Student: Which surface of the target does the binder cover?

Tutor: A mostly helical face of a transcriptional regulator, where nonpolar side chains lie among charged and polar ones. The structures and outcomes here all come from prediction, and none is measured.

Student: The target sequence, possibly a single domain, is: MALTRDFRETIRERAQSEPAFRQALLREGLQLIYDGDLATGRSILRNYINATVGFTELSKMTQISSPSLQRMFGPNGNPTVENLFGVIGHLQRHERVSVELQMHTY

The starting minibinder, of 63 residues, is: MEEQVRRLRFLQEALGLSPVLAVKRLRQEYGPTADEAMEISRGAGMTEYELMAVRLYLADAEQ

The two are predicted to dock like this:
């Protein structure tokens, strides 16, 4: 499936106008991280950031340089747990959401 | 196609995998193309929001 500019713009427009959509995207990234797929989870969070606050604003919120944040969520990033969850905390506060874990036996 | 749809539902419902992780696992097991994976995801009844997340994942995975 090829990347399309129309699809990326659709994602941005929906994330800006639909809190349920951007919150679902944030949840997906967090779920992947909790499931141990850190690389995929960081990639989904990168798309969330690009569609919402952007790395420039996130840099102001977190006091971490934009290049460092982009590296953190890039394909070769290896953030510390402290840095990763620190940024996640800022995203949750900006989104005005609280995350509660639910466990299901399977 | 019906087998992969049932497998994708099983990965989500029985194993509790997120939509994106379930699709990633399905591709490892069966090797559908990105377009096929989207069709299978629609057949498995993913919501529009879930389908958009899956499409974002597939687009990034191809880079």
């Amino acid at each position: 499936m090829a990347l399309t500019r129309d699809f990326r713009e659709t994602i941005r427009e929906r994330a800006q106008s639909e809190p349920a959509f951007r919150q679902a995207l944030l949840r997906e990234g967090l779920q992947l991280i909790y499931d141990g797929d850190l690389a995929t989870g960081r990639s989904i969070l990168r798309n969330y950031i690009n569609a919402t606050v952007g790395f420039t604003e996130l840099s102001k919120m977190t006091q971490i340089s934009s290049p460092s944040l982009q590296r953190m969520f890039g394909p070769n990033g290896n953030p510390t747990v402290e840095n990763l969850f620190g940024v996640i905390g800022h995203l949750q506060r900006h989104e005005r959401v609280s995350v509660e874990l639910q466990m299901h036996t399977y | 196609m019906e087998e992969q749809v049932r497998r994708l539902r099983f990965l989500q419902e029985a194993l509790g995998l997120s939509p994106v992780l379930a699709v990633k696992r399905l591709r490892q097991e069966y090797g559908p193309t990105a377009d096929e994976a989207m069709e299978i995801s629609r057949g498995a009844g993913m919501t529009e929001y879930e389908l958009m997340a899956v499409r974002l994942y597939l687009a990034d995975a191809e880079q």

What does Val20Arg do in the binder's second helix?

Tutor: Predicted binding is much weaker than for the start. Val20 rests against the target's Glu28 and Leu32, and its backbone hydrogen-bonds to Glu28. The variant has no reliable placement, so it is only an inference that arginine is too bulky.

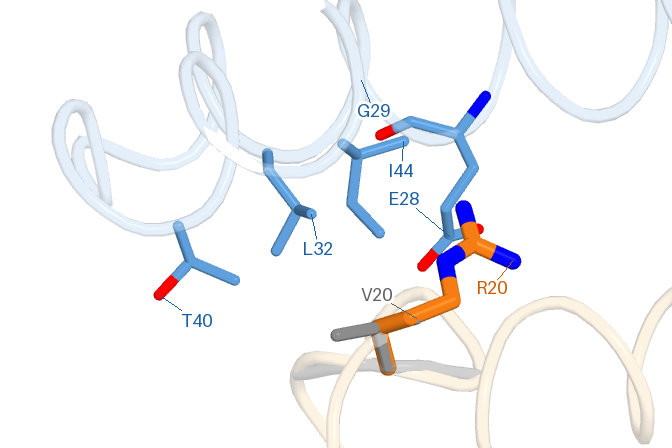
Val20Arg laid onto the earlier pose, with the old side chain gray, the new one orange, and target residues including Glu28 and Leu32 blue. Here and below, any dashes link polar atoms that lie close in one sampled model; some don't hold up in repeat predictions, and the text doesn't count them.

Student: And Tyr49Gln, in the fourth helix?

Tutor: This design is predicted to bind much more weakly. Tyr49 hydrogen-bonds to the target's Glu18 and covers Ala20, Phe21 and Ala24. Glutamine's contacts are uncertain, but it probably cannot replace the broad ring.

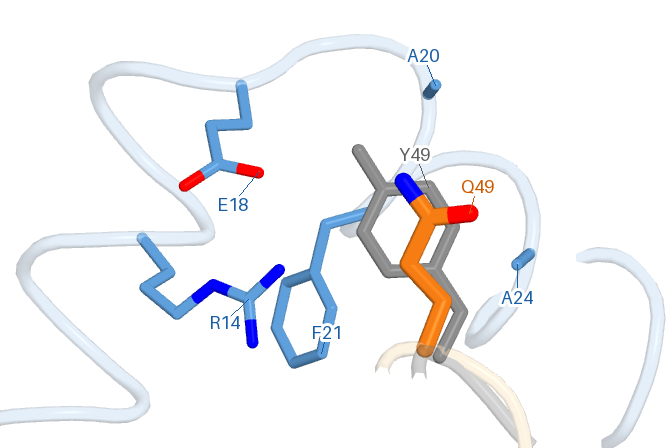
Tyr49Gln beside the target's Glu18, Ala20, Phe21 and Ala24.

Student: What about Ser18Asn, in the loop before the second helix?

Tutor: It comes out far behind in the prediction, with no dependable pose. Serine hydrogen-bonds to the target's Glu28, and a longer side chain may not fit that geometry.

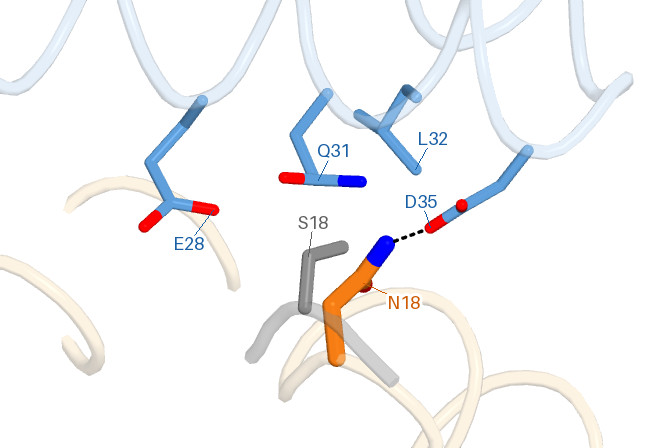
Ser18Asn near the target's Glu28 and Gln31.

Student: How does Ala14Arg fare in the first helix?

Tutor: Predicted binding is about the same, so the start remains the best design so far. Alanine only grazes the target's Tyr106, and arginine finds no lasting partner.

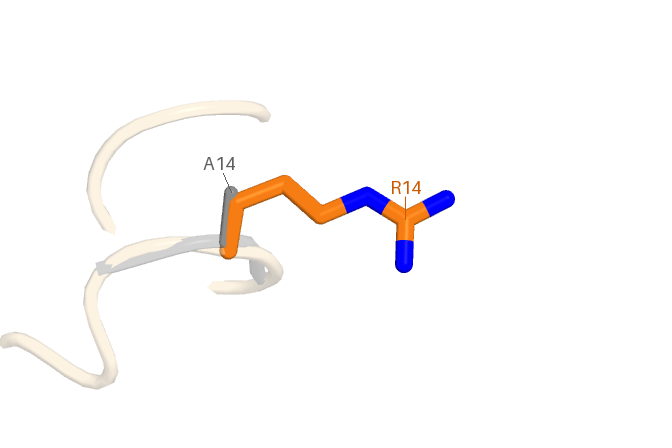
Ala14Arg with the old binder laid onto the new pose, and no target residue close enough to draw.

Student: What happens with Tyr49Asp?

Tutor: The swap is computed to be highly unfavorable, and the pose is unresolved. Aspartate removes the ring and may bring a repelling charge toward the target's Glu18.

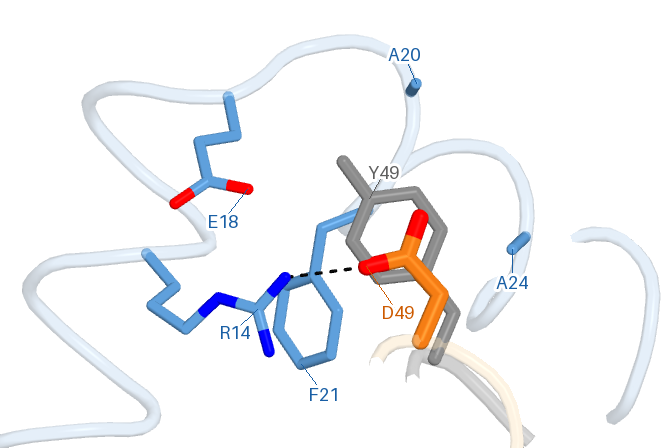
Tyr49Asp with the target's Arg14, Glu18 and Phe21.

Student: And Tyr49Phe?

Tutor: Predicted binding is weaker, though the drop is smaller than with glutamine or aspartate. Phenylalanine keeps the ring but lacks the hydroxyl that bonds to the target's Glu18. Both features seem to matter, although this pose is also uncertain.

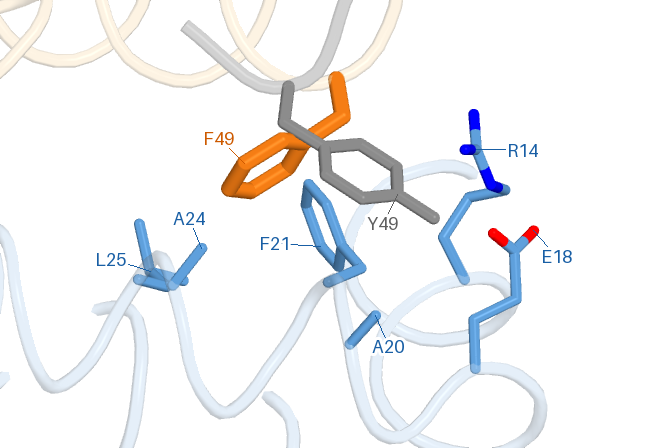
Tyr49Phe with the target's Glu18, Phe21 and Ala24.

Student: What does Asp60Gln do, late in the fourth helix?

Tutor: The design is expected to be a much weaker binder. Asp60 forms salt bridges with the target's Arg8 and Arg46, and hydrogen bonds with Ser43 and Asn47. Glutamine changes both length and charge, and without a trustworthy pose the cause stays open.

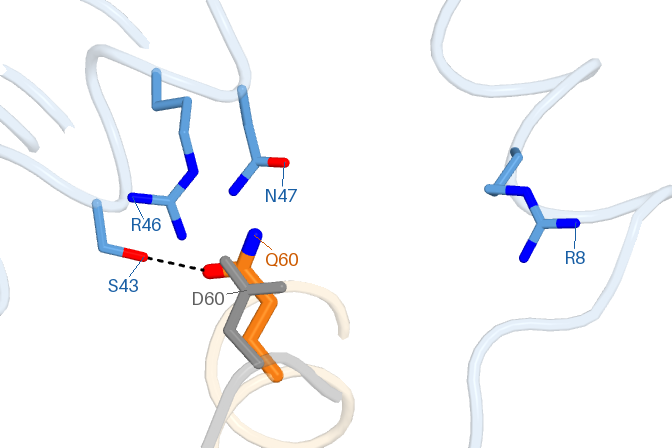
Asp60Gln among the target's Arg8, Ser43, Arg46 and Asn47.

Student: How about Lys24Ser, in the second helix?

Tutor: It falls far behind in the prediction. Lysine pairs with the charge of the target's Asp37 and hydrogen-bonds to Thr40. The variant cannot be placed reliably, but serine is presumably too short to reach them.

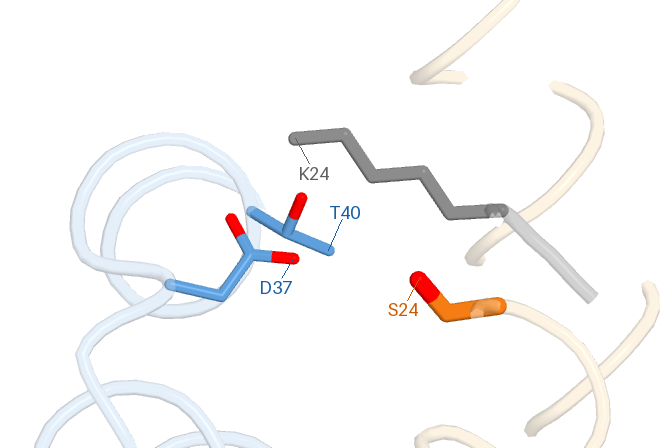
Lys24Ser with the target's Asp37 and Thr40.

Student: And Ala53Ile, in the fourth helix?

Tutor: It is predicted to bind much more tightly, and becomes the best design so far. Alanine hardly reaches the target, whereas isoleucine nestles against its Phe21, Ala24, Leu25 and Glu28. Filling this largely nonpolar space apparently outweighs two losses: binder Leu56 leaves target Leu25, and binder Asp60 loses its salt bridge to Arg46.

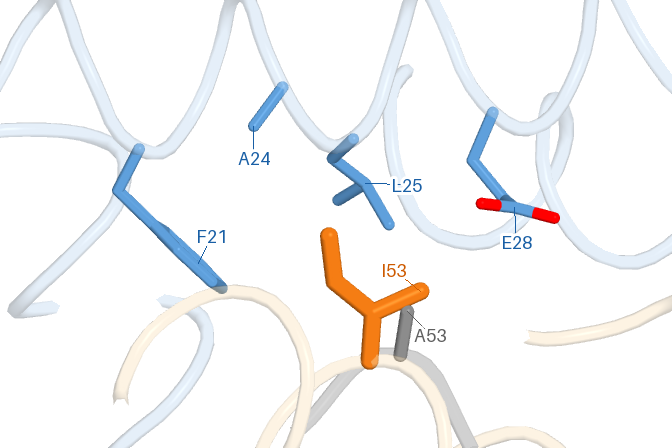
Ala53Ile with the target's Phe21, Ala24, Leu25 and Glu28.

Student: With Ile53 carried forward, what does Glu62Val do near the binder's end?

Tutor: Predicted binding is weaker. Glutamate touches the target's Met1 and hydrogen-bonds to its backbone, while valine holds no stable contact. Binder Ala34 also parts from Met1, so a looser hold on the target's tip may be responsible.

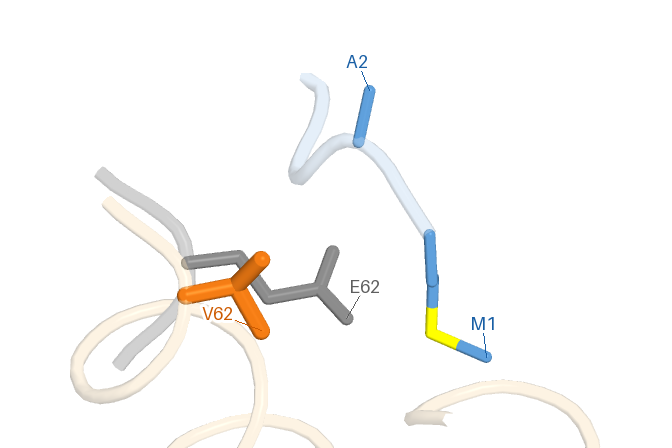
Glu62Val near the target's Met1 and Ala2.

Student: What about Ser18Lys in the loop?

Tutor: That swap is computed to be unfavorable. Lysine still lies against the target's Gln31 but loses the hydrogen bond to Glu28. An opposite charge nearby seems no substitute for a well-placed hydroxyl.

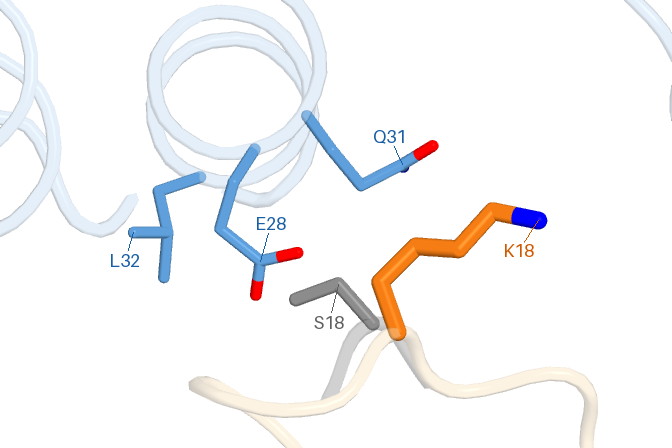
Ser18Lys with the target's Glu28, Gln31 and Leu32.

Student: And Val20Asn?

Tutor: It is predicted to bind much more weakly. Asparagine keeps the backbone bond to the target's Glu28 and adds another hydrogen bond there, but gives up Leu32. Among other shifts, binder Lys24 gains a salt bridge to Asp35, and binder Asp60 loses its bond to Asn47. The new polar contacts probably cannot repay the loss of nonpolar packing.

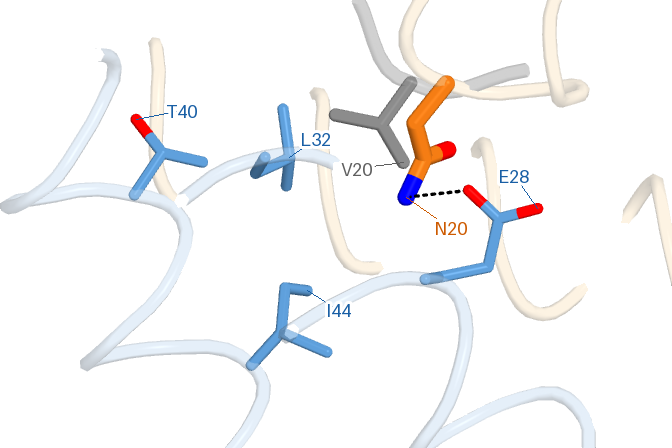
Val20Asn beside the target's Glu28 and Leu32.

Student: How does Leu56His fare in the fourth helix?

Tutor: It comes out far behind in the prediction. Leucine sits against the target's Phe7 and Asn47. Histidine trades Phe7 for Leu3 and Ile11 and hydrogen-bonds to Asn47, while binder Arg55 loses Met1. Burying a polar ring in these greasy surroundings is likely costly.

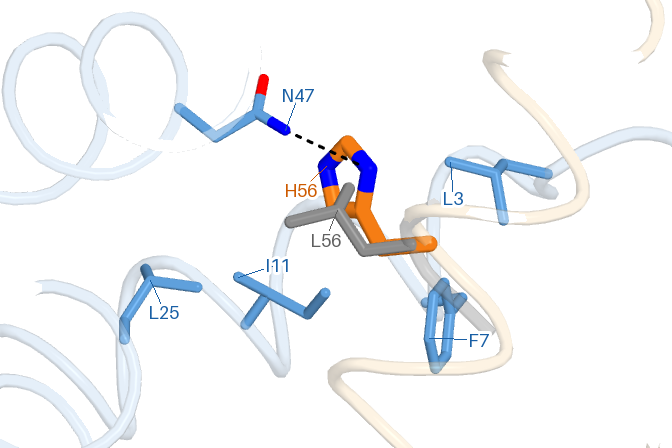
Leu56His among the target's Leu3, Phe7, Ile11 and Asn47.

Student: And Ala59Ile, a turn further along?

Tutor: Predicted binding is stronger, making this the best design so far. Alanine touches the target's Leu3, while isoleucine meets Phe7, plausibly burying more nonpolar surface. Binder Ala34 and Glu62 both let go of target Met1, so those contacts appear dispensable here.

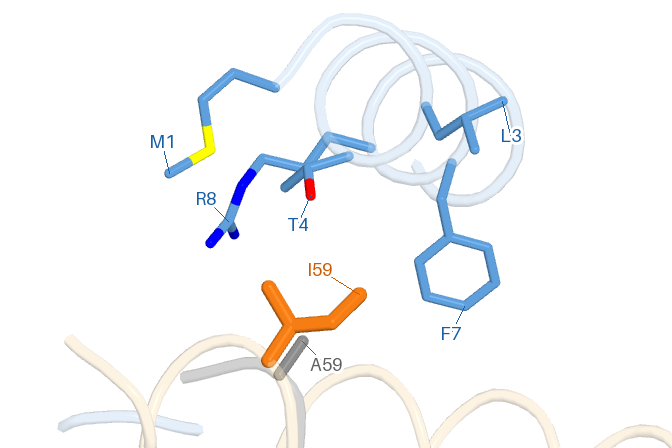
Ala59Ile with the target's Leu3, Thr4 and Phe7.

Student: Keeping both isoleucines, what does Leu56Met do?

Tutor: The design is expected to be a weaker binder. Leucine here contacts the target's Phe7, Ile11 and Asn47. Methionine keeps Asn47 but turns toward Leu25 and Ile44. Like histidine it loses Phe7, which suggests that shape matters as well as greasiness.

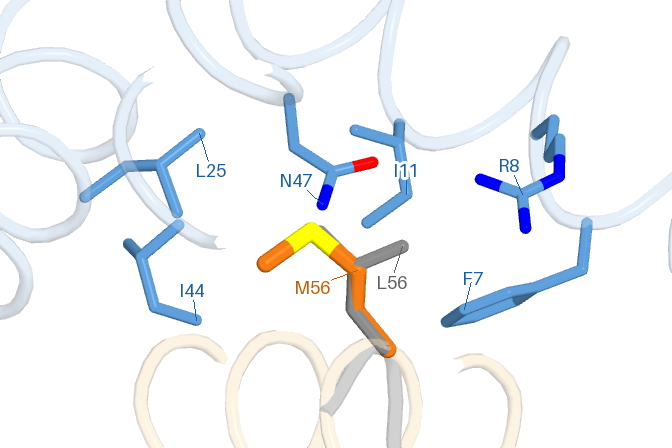
Leu56Met among the target's Phe7, Ile11, Leu25 and Ile44.

Student: What about Ile53Arg?

Tutor: It is computed to be highly unfavorable. Arginine keeps the target's Ala24 and Leu25 and forms a salt bridge with Glu28, but loses Phe21. Other contacts shift too, with binder Val20 leaving Leu32 and binder Tyr49 leaving Ala20. The salt bridge probably cannot pay for putting a charge in this nonpolar patch.

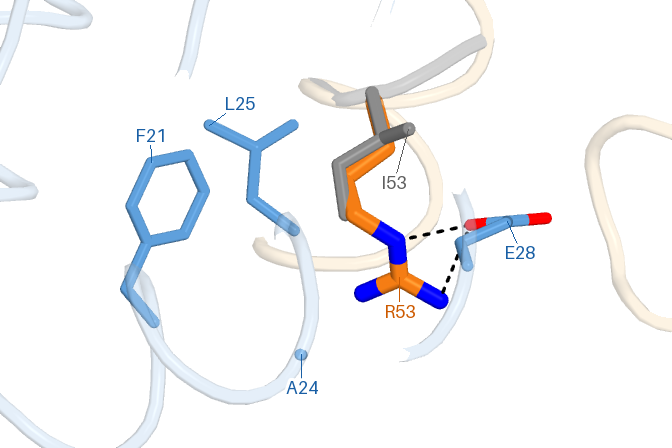
Ile53Arg with the target's Phe21, Ala24, Leu25 and Glu28.

Student: And Leu21Ala, in the second helix?

Tutor: It comes out ahead in the prediction and is now the best design so far. Leucine leans on the target's Leu32 and Asp35, which alanine merely brushes. The contacts do not explain the gain.

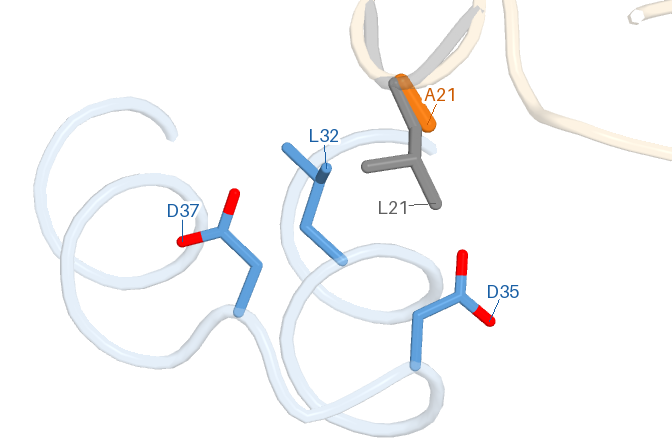
Leu21Ala near the target's Leu32, Asp35 and Asp37.

Student: With Ala21 retained as well, what does Asp60Asn do?

Tutor: Predicted binding is essentially unchanged, and aspartate stays. Here it has a salt bridge to the target's Arg8 and a hydrogen bond to Asn47, while asparagine hydrogen-bonds to both and to Ser43. Glutamine's problem may therefore be length more than charge, although that swap sits in a different background.

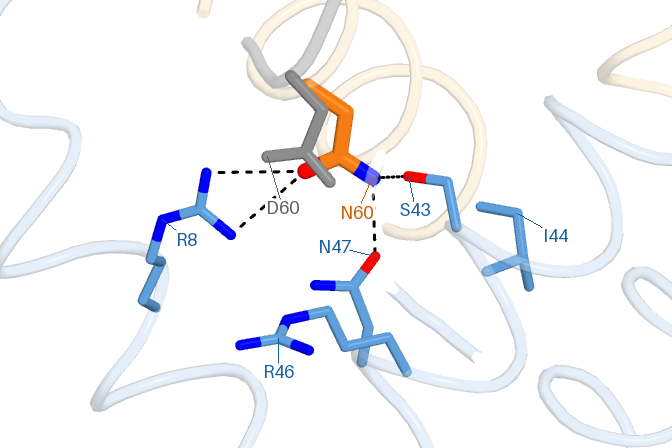
Asp60Asn with the target's Arg8, Ser43 and Asn47.

Student: How about Arg55Lys, in the fourth helix?

Tutor: The two come out about level in the prediction, so arginine stays. Either side chain lies against the target's Phe7, presumably through its long carbon stem.

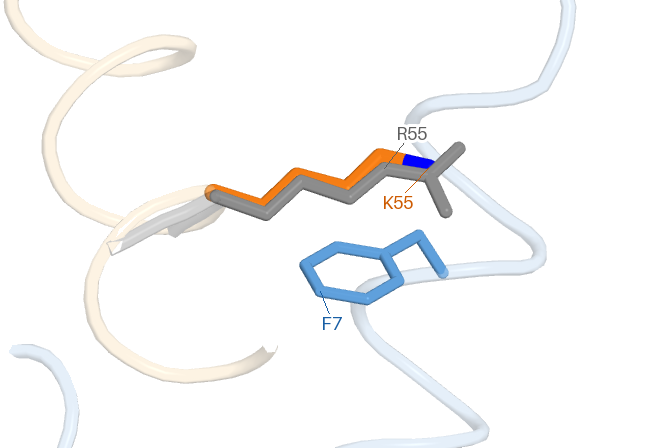
Arg55Lys beside the target's Phe7.

Student: Which design is best overall?

Tutor: The one combining Leu21Ala, Ala53Ile and Ala59Ile, which is predicted to bind much more tightly than the start and has a confidently modelled interface. Its sequence is: MEEQVRRLRFLQEALGLSPVAAVKRLRQEYGPTADEAMEISRGAGMTEYELMIVRLYLIDAEQ

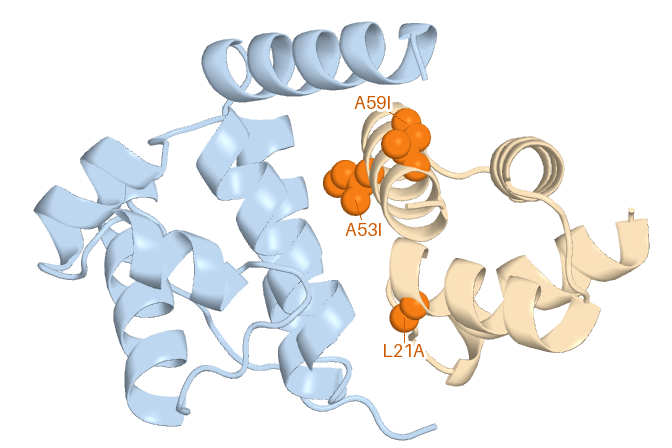
The final complex, with the target pale blue, the binder pale orange, and side chains that differ from the start as orange spheres.

Student: So what does this target want from a binder?

Tutor: The predictions favor a nonpolar face on the binder's fourth helix. Branched Ile53 fills the space by the target's Phe21 and Leu25, while binder Leu56 and Ile59 meet Phe7. Binder Tyr49 supplies both a ring and a hydroxyl. On the second helix, they favor compact, nonpolar valine at position 20 and alanine over leucine at 21.

Around that core, they favor polar groups with suitable reach: binder Ser18 for target Glu28, Lys24 for target Asp37, and aspartate or asparagine at 60 for target Arg8 and Asn47. Binder Glu48 and Met52 both contact target Arg14, but no swap tests them. Binder positions 14 and 55 tolerate the swaps tried.

The predictions argue against polar or charged replacements at binder positions 20, 53 and 56, even when these add a hydrogen bond or salt bridge. They also disfavor methionine at 56, losing the ring at 49, lengthening 18 or 60, shortening 24 and, in the one background tried, valine at 62.